A minibinder against the strand surface of a cupin domain

A lysine stands out on the target, a cupin domain-containing protein from Hyphomicrobiales, holding a positive charge beside a run of valines and isoleucines. The site considered here spans the strands that carry these residues, together with neighbouring loops that supply aspartates and prolines.

The target sequence is: MSLVDIDQATAWDPRLDAIAAAPGNHHVLYEDDVIRVLSVTVAPGESEPVHHHRWPSVFVIDRLAKLRDFDGEGNEIALPFPATFDMPLILKLPPQPAHAVRNEDVVAVHGTRIEFKQGFPK

The starting design, a minibinder of 93 residues, is: DDDDDDDEDPLVQFIRLALLAIEAYMKEYGVTSFEDVLEHLEELPEFFQEYVEENAKKNPAFAKFKLSNYDPDDILALMYAVIAFLEYYAARR

Folding the sequences together gives this model.
């Protein structure tokens, strides 16, 4: 039974939450009942452990690197980047099933992820 | 031109403008830390509204951003999150 089966079972397993499964990559900067704010880093050459993000989020990337993204079964998937963008790169993301990012660059990627526990503001 | 399928998502535009507005606030009022910006949180929605209006004159991409699409409480929550981001970013410099 692979980690991808957890996603297909439609449960947000708390063991796969970003701060539980990938604690080296996700640091909580702030949390209350409405939002959770994460500092997210993937070091040069690092692959994240598989994890998910159960809440929709805005992800503000201030340091970009050459990245590849993989689902929980290790299949490569598209990065959720627009065709063109300015820095900082700002992404509006739905809840993300199990995935892992690989940083193939010589610099770290860093961003701040603002998770909305009650959905995006209207 | 004001069709959603060609434009940047309004929440993303909000975050981009809030990043710029908070740094502009600090410069205008001589505030040197993001912790001190939080002491003035109640002033930020009005400053932000004025900043958006001025920025729309200079940058047509922002002309379609409508701050009126957000409740005041949502504006404050989003600005708090942006300040937390900027404080963290500045602390790592």
């Amino acid at each position: 039974m692979s980690l991808v089966d957890i996603d297909q079972a439609t449960a947000w397993d708390p063991r796969l939450d970003a701060i539980a499964a990938a604690p080296g990559n996700h640091h909580v900067l702030y949390e209350d009942d409405v939002i959770r704010v994460l500092s997210v880093t993937v070091a040069p050459g690092e692959s994240e452990p598989v994890h998910h993000h159960r809440w929709p989020s805005v992800f503000v990337i201030d340091r970009l690197a050459k990245l590849r993204d993989f689902d929980g079964e290790g299949n490569e998937i598209a990065l959720p980047f627009p065709a063109t963008f300015d820095m900082p790169l700002i992404l509006k993301l739905p809840p993300q099933p199990a995935h892992a990012v690989r940083n193939e660059d010589v610099v770290a990627v860093h961003g701040t992820r603002i998770e909305f526990k009650q959905g995006f503001p209207k | 031109d004001d069709d959603d399928d060609d434009d940047e998502d309004p929440l993303v535009q909000f975050i981009r403008l809030a990043l710029l507005a908070i740094e502009a606030y600090m410069k205008e009022y001589g505030v040197t830390s993001f912790e001190d910006v939080l002491e003035h949180l109640e002033e930020l929605p009005e400053f932000f509204q004025e900043y958006v209006e001025e920025n729309a004159k200079k940058n047509p991409a922002f002309a379609k951003f409508k701050l009126s699409n957000y409740d005041p409480d949502d504006i404050l929550a989003l600005m708090y999150a942006v300040i937390a981001f900027l404080e963290y970013y500045a602390a790592r410099r």

All structures and changes in binding described here come from computation, and none has been checked by experiment. The starting design meets the target mainly through two helices. Its helix 1 sets L11, V12 and R16 against the region around target V58, I90 and F120, while D9, in the preceding loop, pairs with the target lysine, K92. Its helix 3 runs from target P121 across I114 and T112 towards S39 and H110. Each trial alters the best design so far, called the incumbent, and is judged against it.

Trial 1 combines R16F with D74V and is predicted to diminish binding. In the incumbent, binder R16 rests against target I90 and binder D74 against target P121. The variant cannot be placed reliably on the target, so its new contacts are unknown. Although both positions face nonpolar partners, making both hydrophobic does not help, and the starting design is kept.

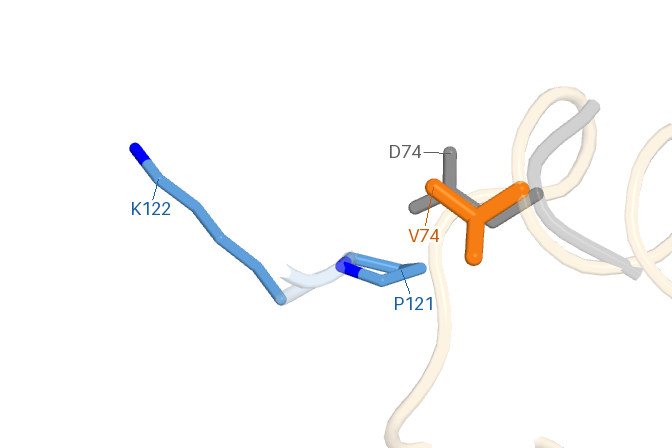
Binder D74V near target P121 and K122, with the variant laid onto the incumbent's pose, the old side chain in gray, the new one in orange and target residues in blue. The close-ups each come from a single predicted structure, whose polar contacts are dashed; the text follows the consensus of the predictions, so the two can differ.

In trial 2, L11A and Y89N are predicted to diminish binding greatly. Binder L11 lies among target V58, F120 and P121, and binder Y89 leans on target D62. No dependable pose emerges for the variant, which is discarded. Alanine probably leaves the leucine's hydrophobic niche underfilled, but the loss of the tyrosine ring may also contribute.

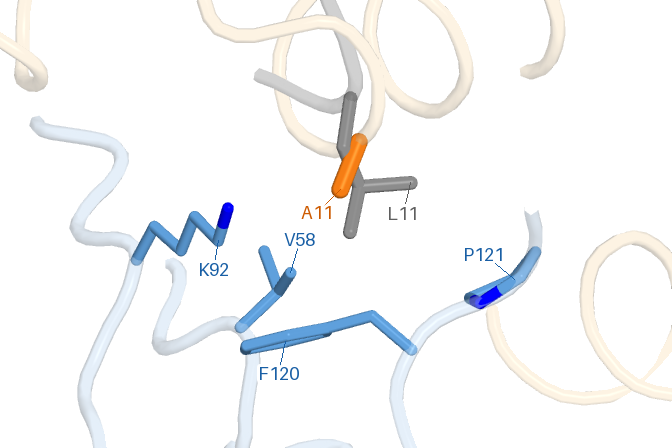
Binder L11A with target V58, K92, F120 and P121.

Trial 3 makes the single substitution D9N, which is predicted to diminish binding sharply. Binder D9 forms a salt bridge with target K92, and with asparagine in its place the binder has no well-defined position. Asparagine is nearly the same size as aspartate but neutral, which suggests that the charge itself matters here. D9 is retained.

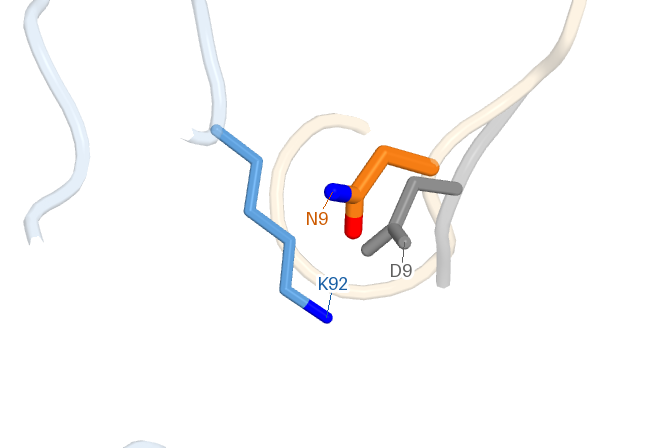
Binder D9N beside target K92, with the variant superposed on the incumbent's pose.

F85H and R92N, paired in trial 4, are predicted to boost binding. On helix 3, binder F85 lies against target V60 and T112; the histidine stays against T112, donates or accepts a hydrogen bond there, and also meets target D62. Binder R92 contacts target H110 but sits near the like charge of target R63, which the neutral asparagine only grazes. The gain could come from a polar ring that suits its polar neighbours, from relief of repulsion, or from both. This variant becomes the incumbent.

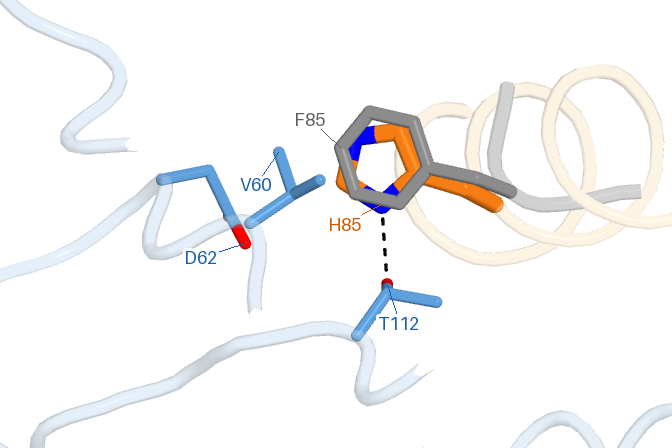
Binder F85H with target V60, D62 and T112.

Trial 5 introduces A77K alone and is predicted to boost binding greatly. The binder's alanine on helix 3 scarcely reaches target V34 and I35. Lysine lies along V34 and forms a salt bridge with target D32, and elsewhere binder I15 comes to rest on target I90. Lysine seems to suit this spot because its hydrocarbon stem covers nonpolar surface while its charged tip reaches the acidic loop. K77 is carried forward.

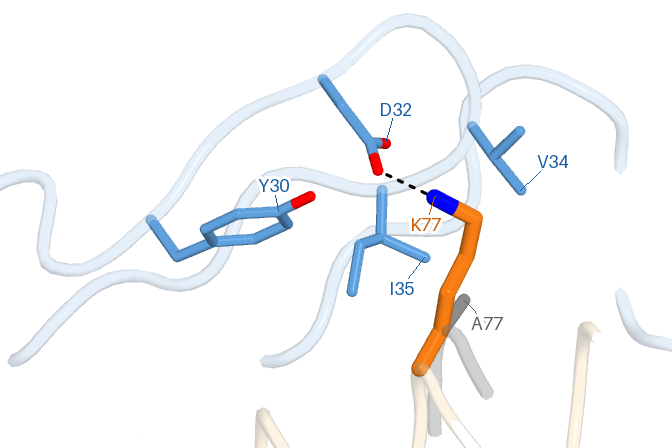
Binder A77K with target Y30, D32, V34 and I35.

With R16A and K77M, trial 6 is predicted to diminish binding severely. In the incumbent, binder R16 hydrogen bonds to the backbone of target P88 as well as touching I90, and binder K77 pairs with target D32. The variant's placement is uncertain, but alanine cannot supply that hydrogen bond, and methionine offers length without charge. Either loss could be responsible, and neither substitution is kept.

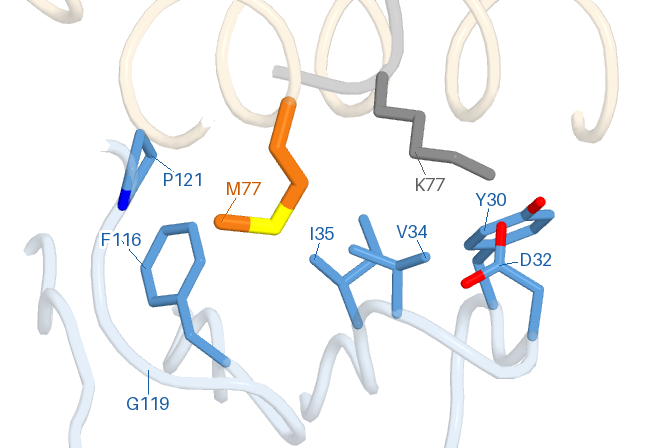
Binder K77M, laid onto the incumbent's pose, among target residues including Y30, D32, V34 and I35.

Trial 7 brings together D9P and L78N, which are predicted to diminish binding substantially. Binder D9 pairs with target K92 and binder L78 contacts target F116, whereas the variant yields no trustworthy arrangement. Removal of the charge at position 9 is a likely cause in view of trial 3, although a stiffened loop or a polar amide beside F116 may add to it. The incumbent stands.

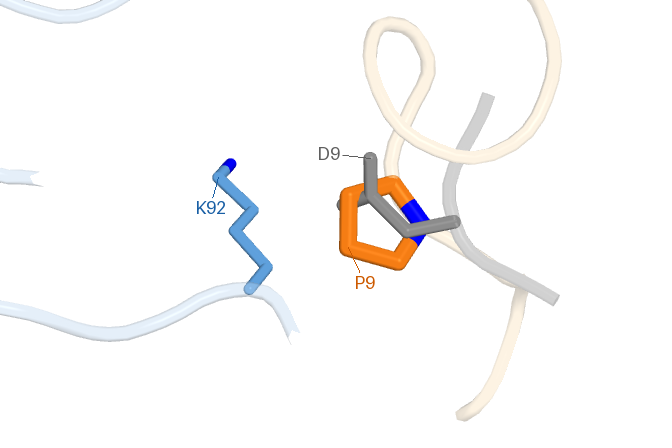
Binder D9P beside target K92.

In trial 8, L19F with Y70D is predicted to diminish binding by a wide margin. Binder L19 only brushes target P88 and I90, and phenylalanine makes fuller contact, with target V60 and P88. However, binder I15 leaves I90, binder R16 loses its hydrogen bond to P88, and the aspartate at binder position 70 gives up the tyrosine's contact with target P121. The larger ring may displace helix 1, but its effect cannot be separated from that of the loop substitution. Both are dropped.

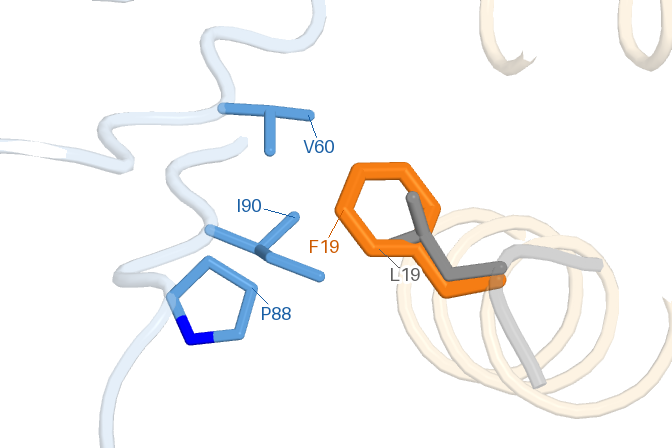
Binder L19F with target V60, P88 and I90.

A81Y and Y89Q, in trial 9, are predicted to diminish binding markedly. Binder A81 sits against target I114, and tyrosine extends that contact to target V37, while the new glutamine adds a hydrogen bond to target D62. Elsewhere, binder K77 loses its salt bridge with target D32 and binder I15 parts from target I90. A bulky residue at position 81 plausibly wedges the surfaces apart, so that local gains cost more distant interactions. The incumbent is unchanged.

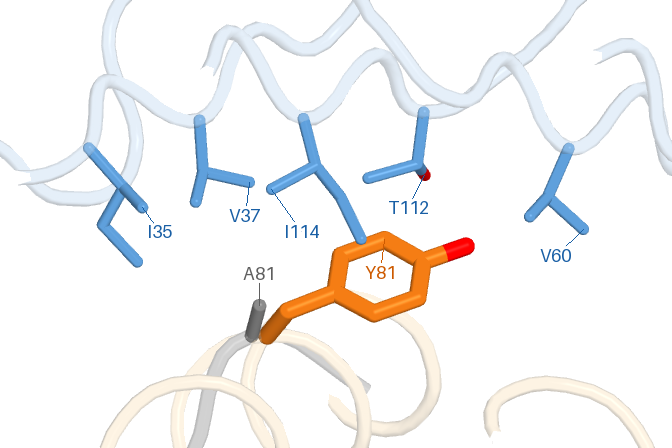
Binder A81Y with target I35, V37, V60, T112 and I114.

Trial 10 tests R16P on its own, and it is predicted to diminish binding steeply. Binder R16 engages target I90 and the backbone of P88; no reliable complex is obtained with proline. Proline cannot donate the hydrogen bond and also tends to break helices, so the cause may be a lost contact or a distorted helix 1. R16 stays.

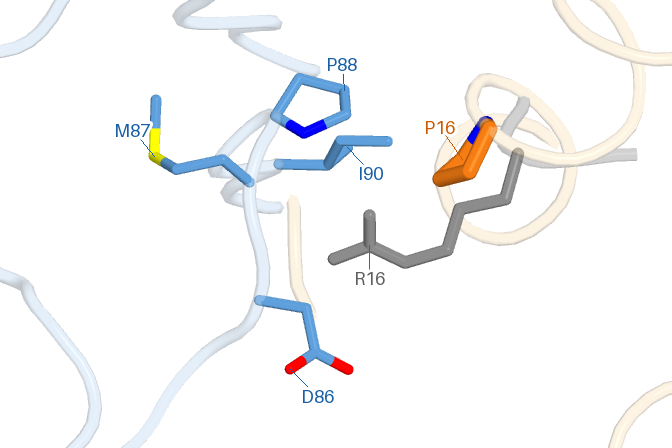
Binder R16P, superposed on the incumbent's pose, with target D86, M87, P88 and I90.

The substitutions of trial 11, K77G and Y88F, are predicted to diminish binding greatly. Phenylalanine at binder position 88 preserves the tyrosine's contacts with target L29 and S39. Glycine at binder position 77 forfeits the interactions with target D32 and V34 and merely skims target I35, and helix 1 loses both the I15 contact and the R16 hydrogen bond. The contacts point to the missing lysine, though Y88F is not tested alone. The variant is set aside.

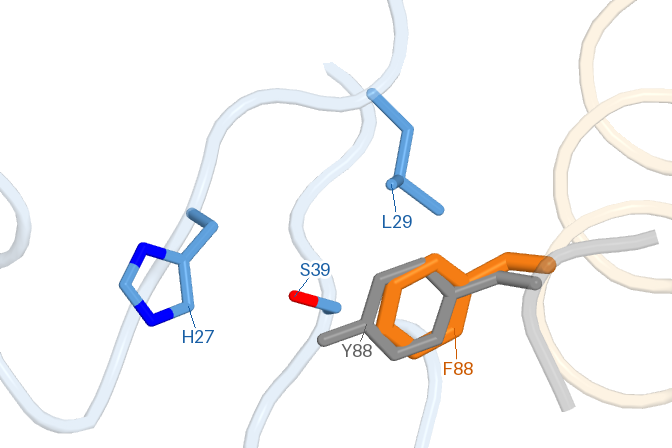
Binder Y88F with target H27, L29 and S39.

Trial 12 pairs D9E with L19A and is predicted to diminish binding heavily, leaving the incumbent in place. Glutamate keeps the salt bridge to target K92, alanine loses only glancing contacts with target P88 and I90, and binder N92 even gains a backbone hydrogen bond with target R63. These contacts do not explain so large a decline.

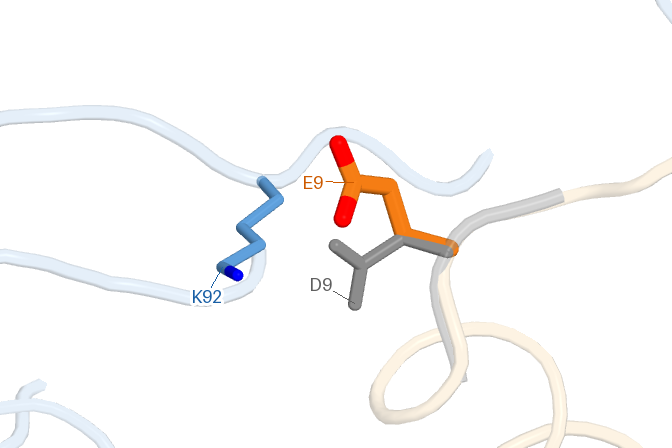
Binder D9E beside target K92.

In trial 13, L78V and Y80I are predicted to boost binding. Isoleucine at binder position 80 takes over the tyrosine's contact with target Y30, while valine at position 78 no longer holds steadily against target F116. Around them, binder L11 gains contact with target K92, binder Y70 with target K122 and binder K77 with target I35, while binder L11 and H85 draw away from target F116 and V60, respectively. The smaller side chains may let the binder settle more favorably, but neither can be credited alone. Both enter the incumbent.

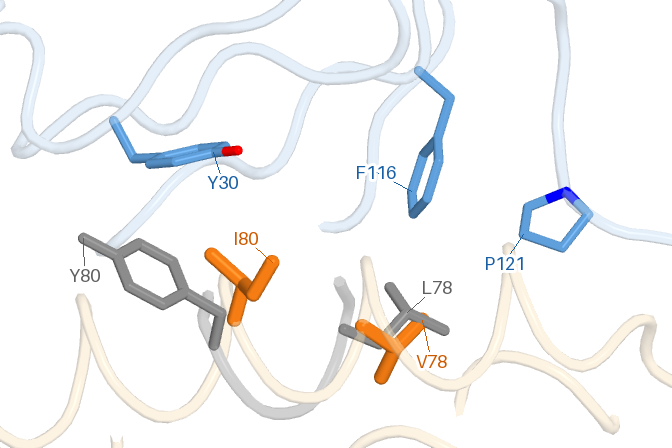
Binder Y80I and L78V with target Y30, F116 and P121.

Trial 14, comprising L38F and E42L, is predicted to leave binding essentially unchanged. Both positions lie on binder helix 2 and make no lasting contact with the target before or after, which probably accounts for the indifference. Neither substitution is adopted.

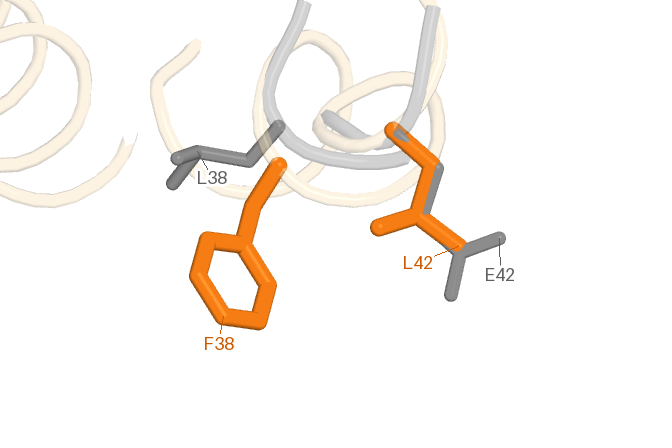
Binder L38F and E42L, with no target residue close enough to be drawn.

For V12I and E42L in trial 15, predicted binding stays about level. Binder V12 contacts target I90, and isoleucine keeps this contact while also reaching target K92; position 42 remains away from the interface. Binder L11 loses touch with K92 and binder V78 meets target F116, so the contacts appear to be redistributed with little net effect. The incumbent is retained.

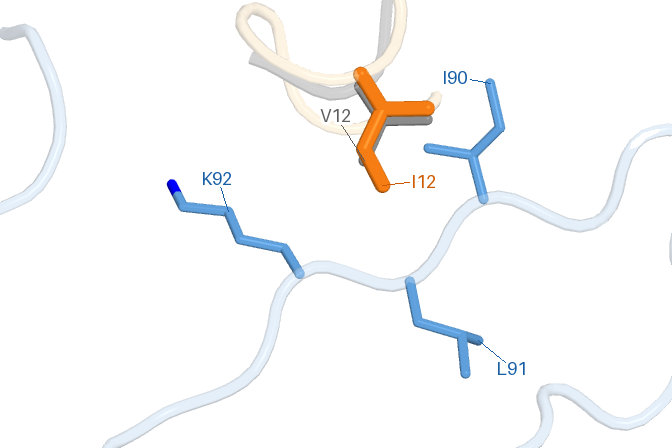
Binder V12I with target I90, L91 and K92.

Trial 16 makes D71S and D73E, with no appreciable change in predicted binding. Neither binder aspartate, one in the loop before helix 3 and one at its start, engages the target consistently. Serine is equally detached and glutamate only just reaches target V34. Both positions seem peripheral, and the aspartates are kept.

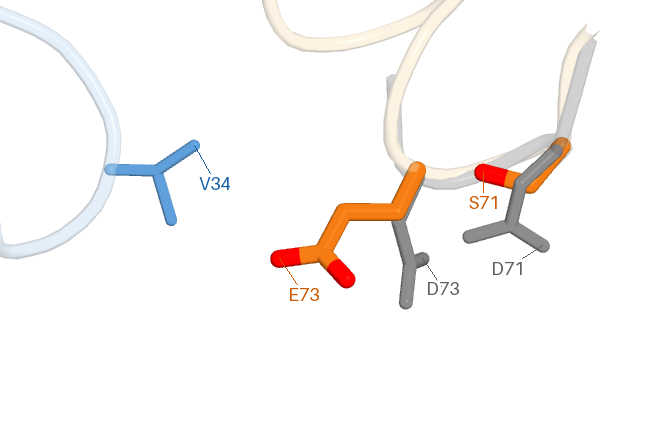
Binder D73E and D71S with target V34.

R16Y and I80L, in trial 17, are predicted to diminish binding sharply. The new tyrosine still lies against target I90 and the leucine against target Y30, but the arginine's hydrogen bond to the backbone of target P88 disappears. Binder Y70 also slips from target K122, and binder K77 loses close contact with target D32 and I35. The result agrees with the other replacements of R16, although the altered branching at position 80 may share the blame. The variant is not taken up.

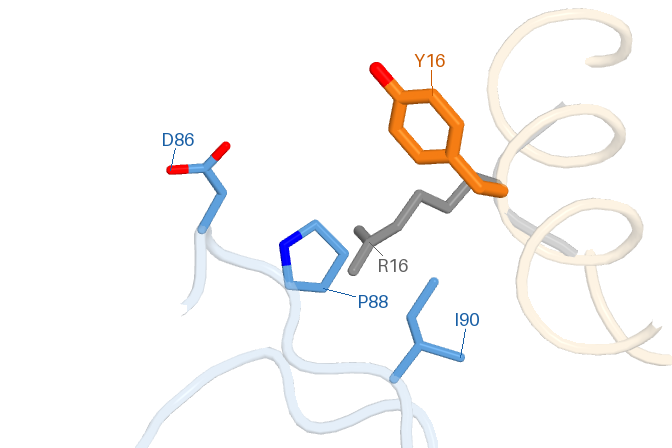
Binder R16Y with target D86, P88 and I90.

Trial 18 combines L19I with L38F and is predicted to leave binding much as it is. Binder L19 lightly touches target V60, P88 and I90, isoleucine grazes only V60, and position 38 stays clear of the target. An aliphatic residue of similar size therefore seems tolerated at position 19, but it does not displace the incumbent.

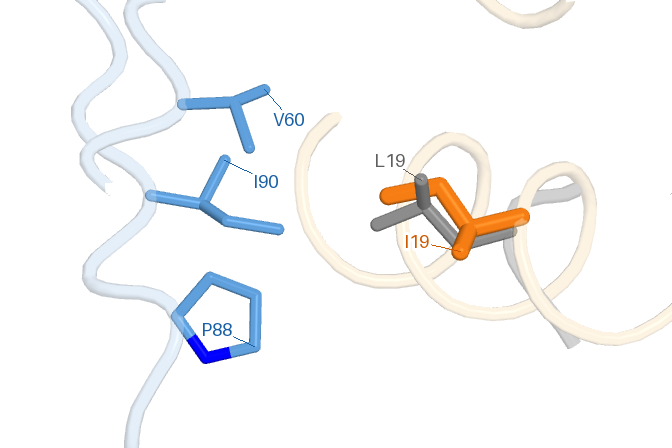
Binder L19I with target V60, P88 and I90.

The best design overall is that of trial 13, which carries A77K, L78V, Y80I, F85H and R92N. It is predicted to bind far better than the starting design, and its interface is modelled with confidence.

Its sequence is: DDDDDDDEDPLVQFIRLALLAIEAYMKEYGVTSFEDVLEHLEELPEFFQEYVEENAKKNPAFAKFKLSNYDPDDILKVMIAVIAHLEYYAANR

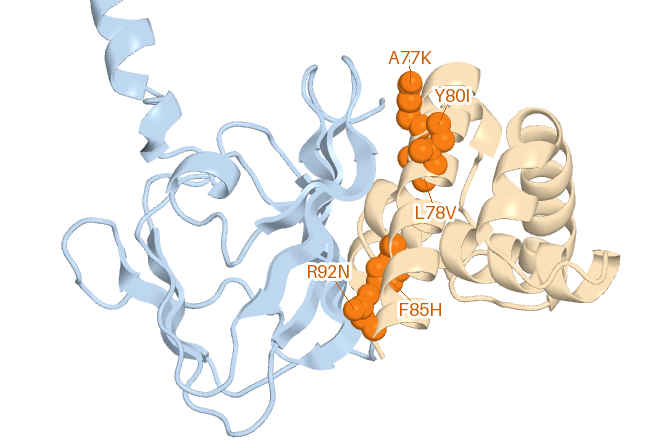
The whole final complex, with the target in pale blue, the binder in pale orange and the side chains that differ from the start as orange spheres.

Against this target, the predictions favor a hydrophobic contact surface flanked by complementary charges: aspartate at binder position 9 for target K92, and lysine at binder position 77 for target D32 and its nonpolar neighbours. Each of these choices is supported by a single substitution. On helix 1, the favored design has leucine at 11 against target V58, F120 and P121, valine or isoleucine at 12 and isoleucine at 15 over target I90, and arginine at 16 reaching the backbone of target P88. Binder Y70 and D74 lie against the target loop at P121.

On helix 3, where the evidence comes mostly from paired substitutions, the predictions favor compact side chains at 78, 80 and 81, a hydrogen-bonding histidine at 85 facing target T112, and a neutral residue at 92 near target R63. Tyrosines remain at 88, by target L29 and S39, and at 89, by target D62. The predictions argue against removing either salt bridge or replacing binder R16 and, less certainly, against shrinking binder L11, enlarging A81, lengthening D9 or greatly changing the size of L19. Added local contact is no assurance of better predicted binding when it unsettles interactions elsewhere along the interface.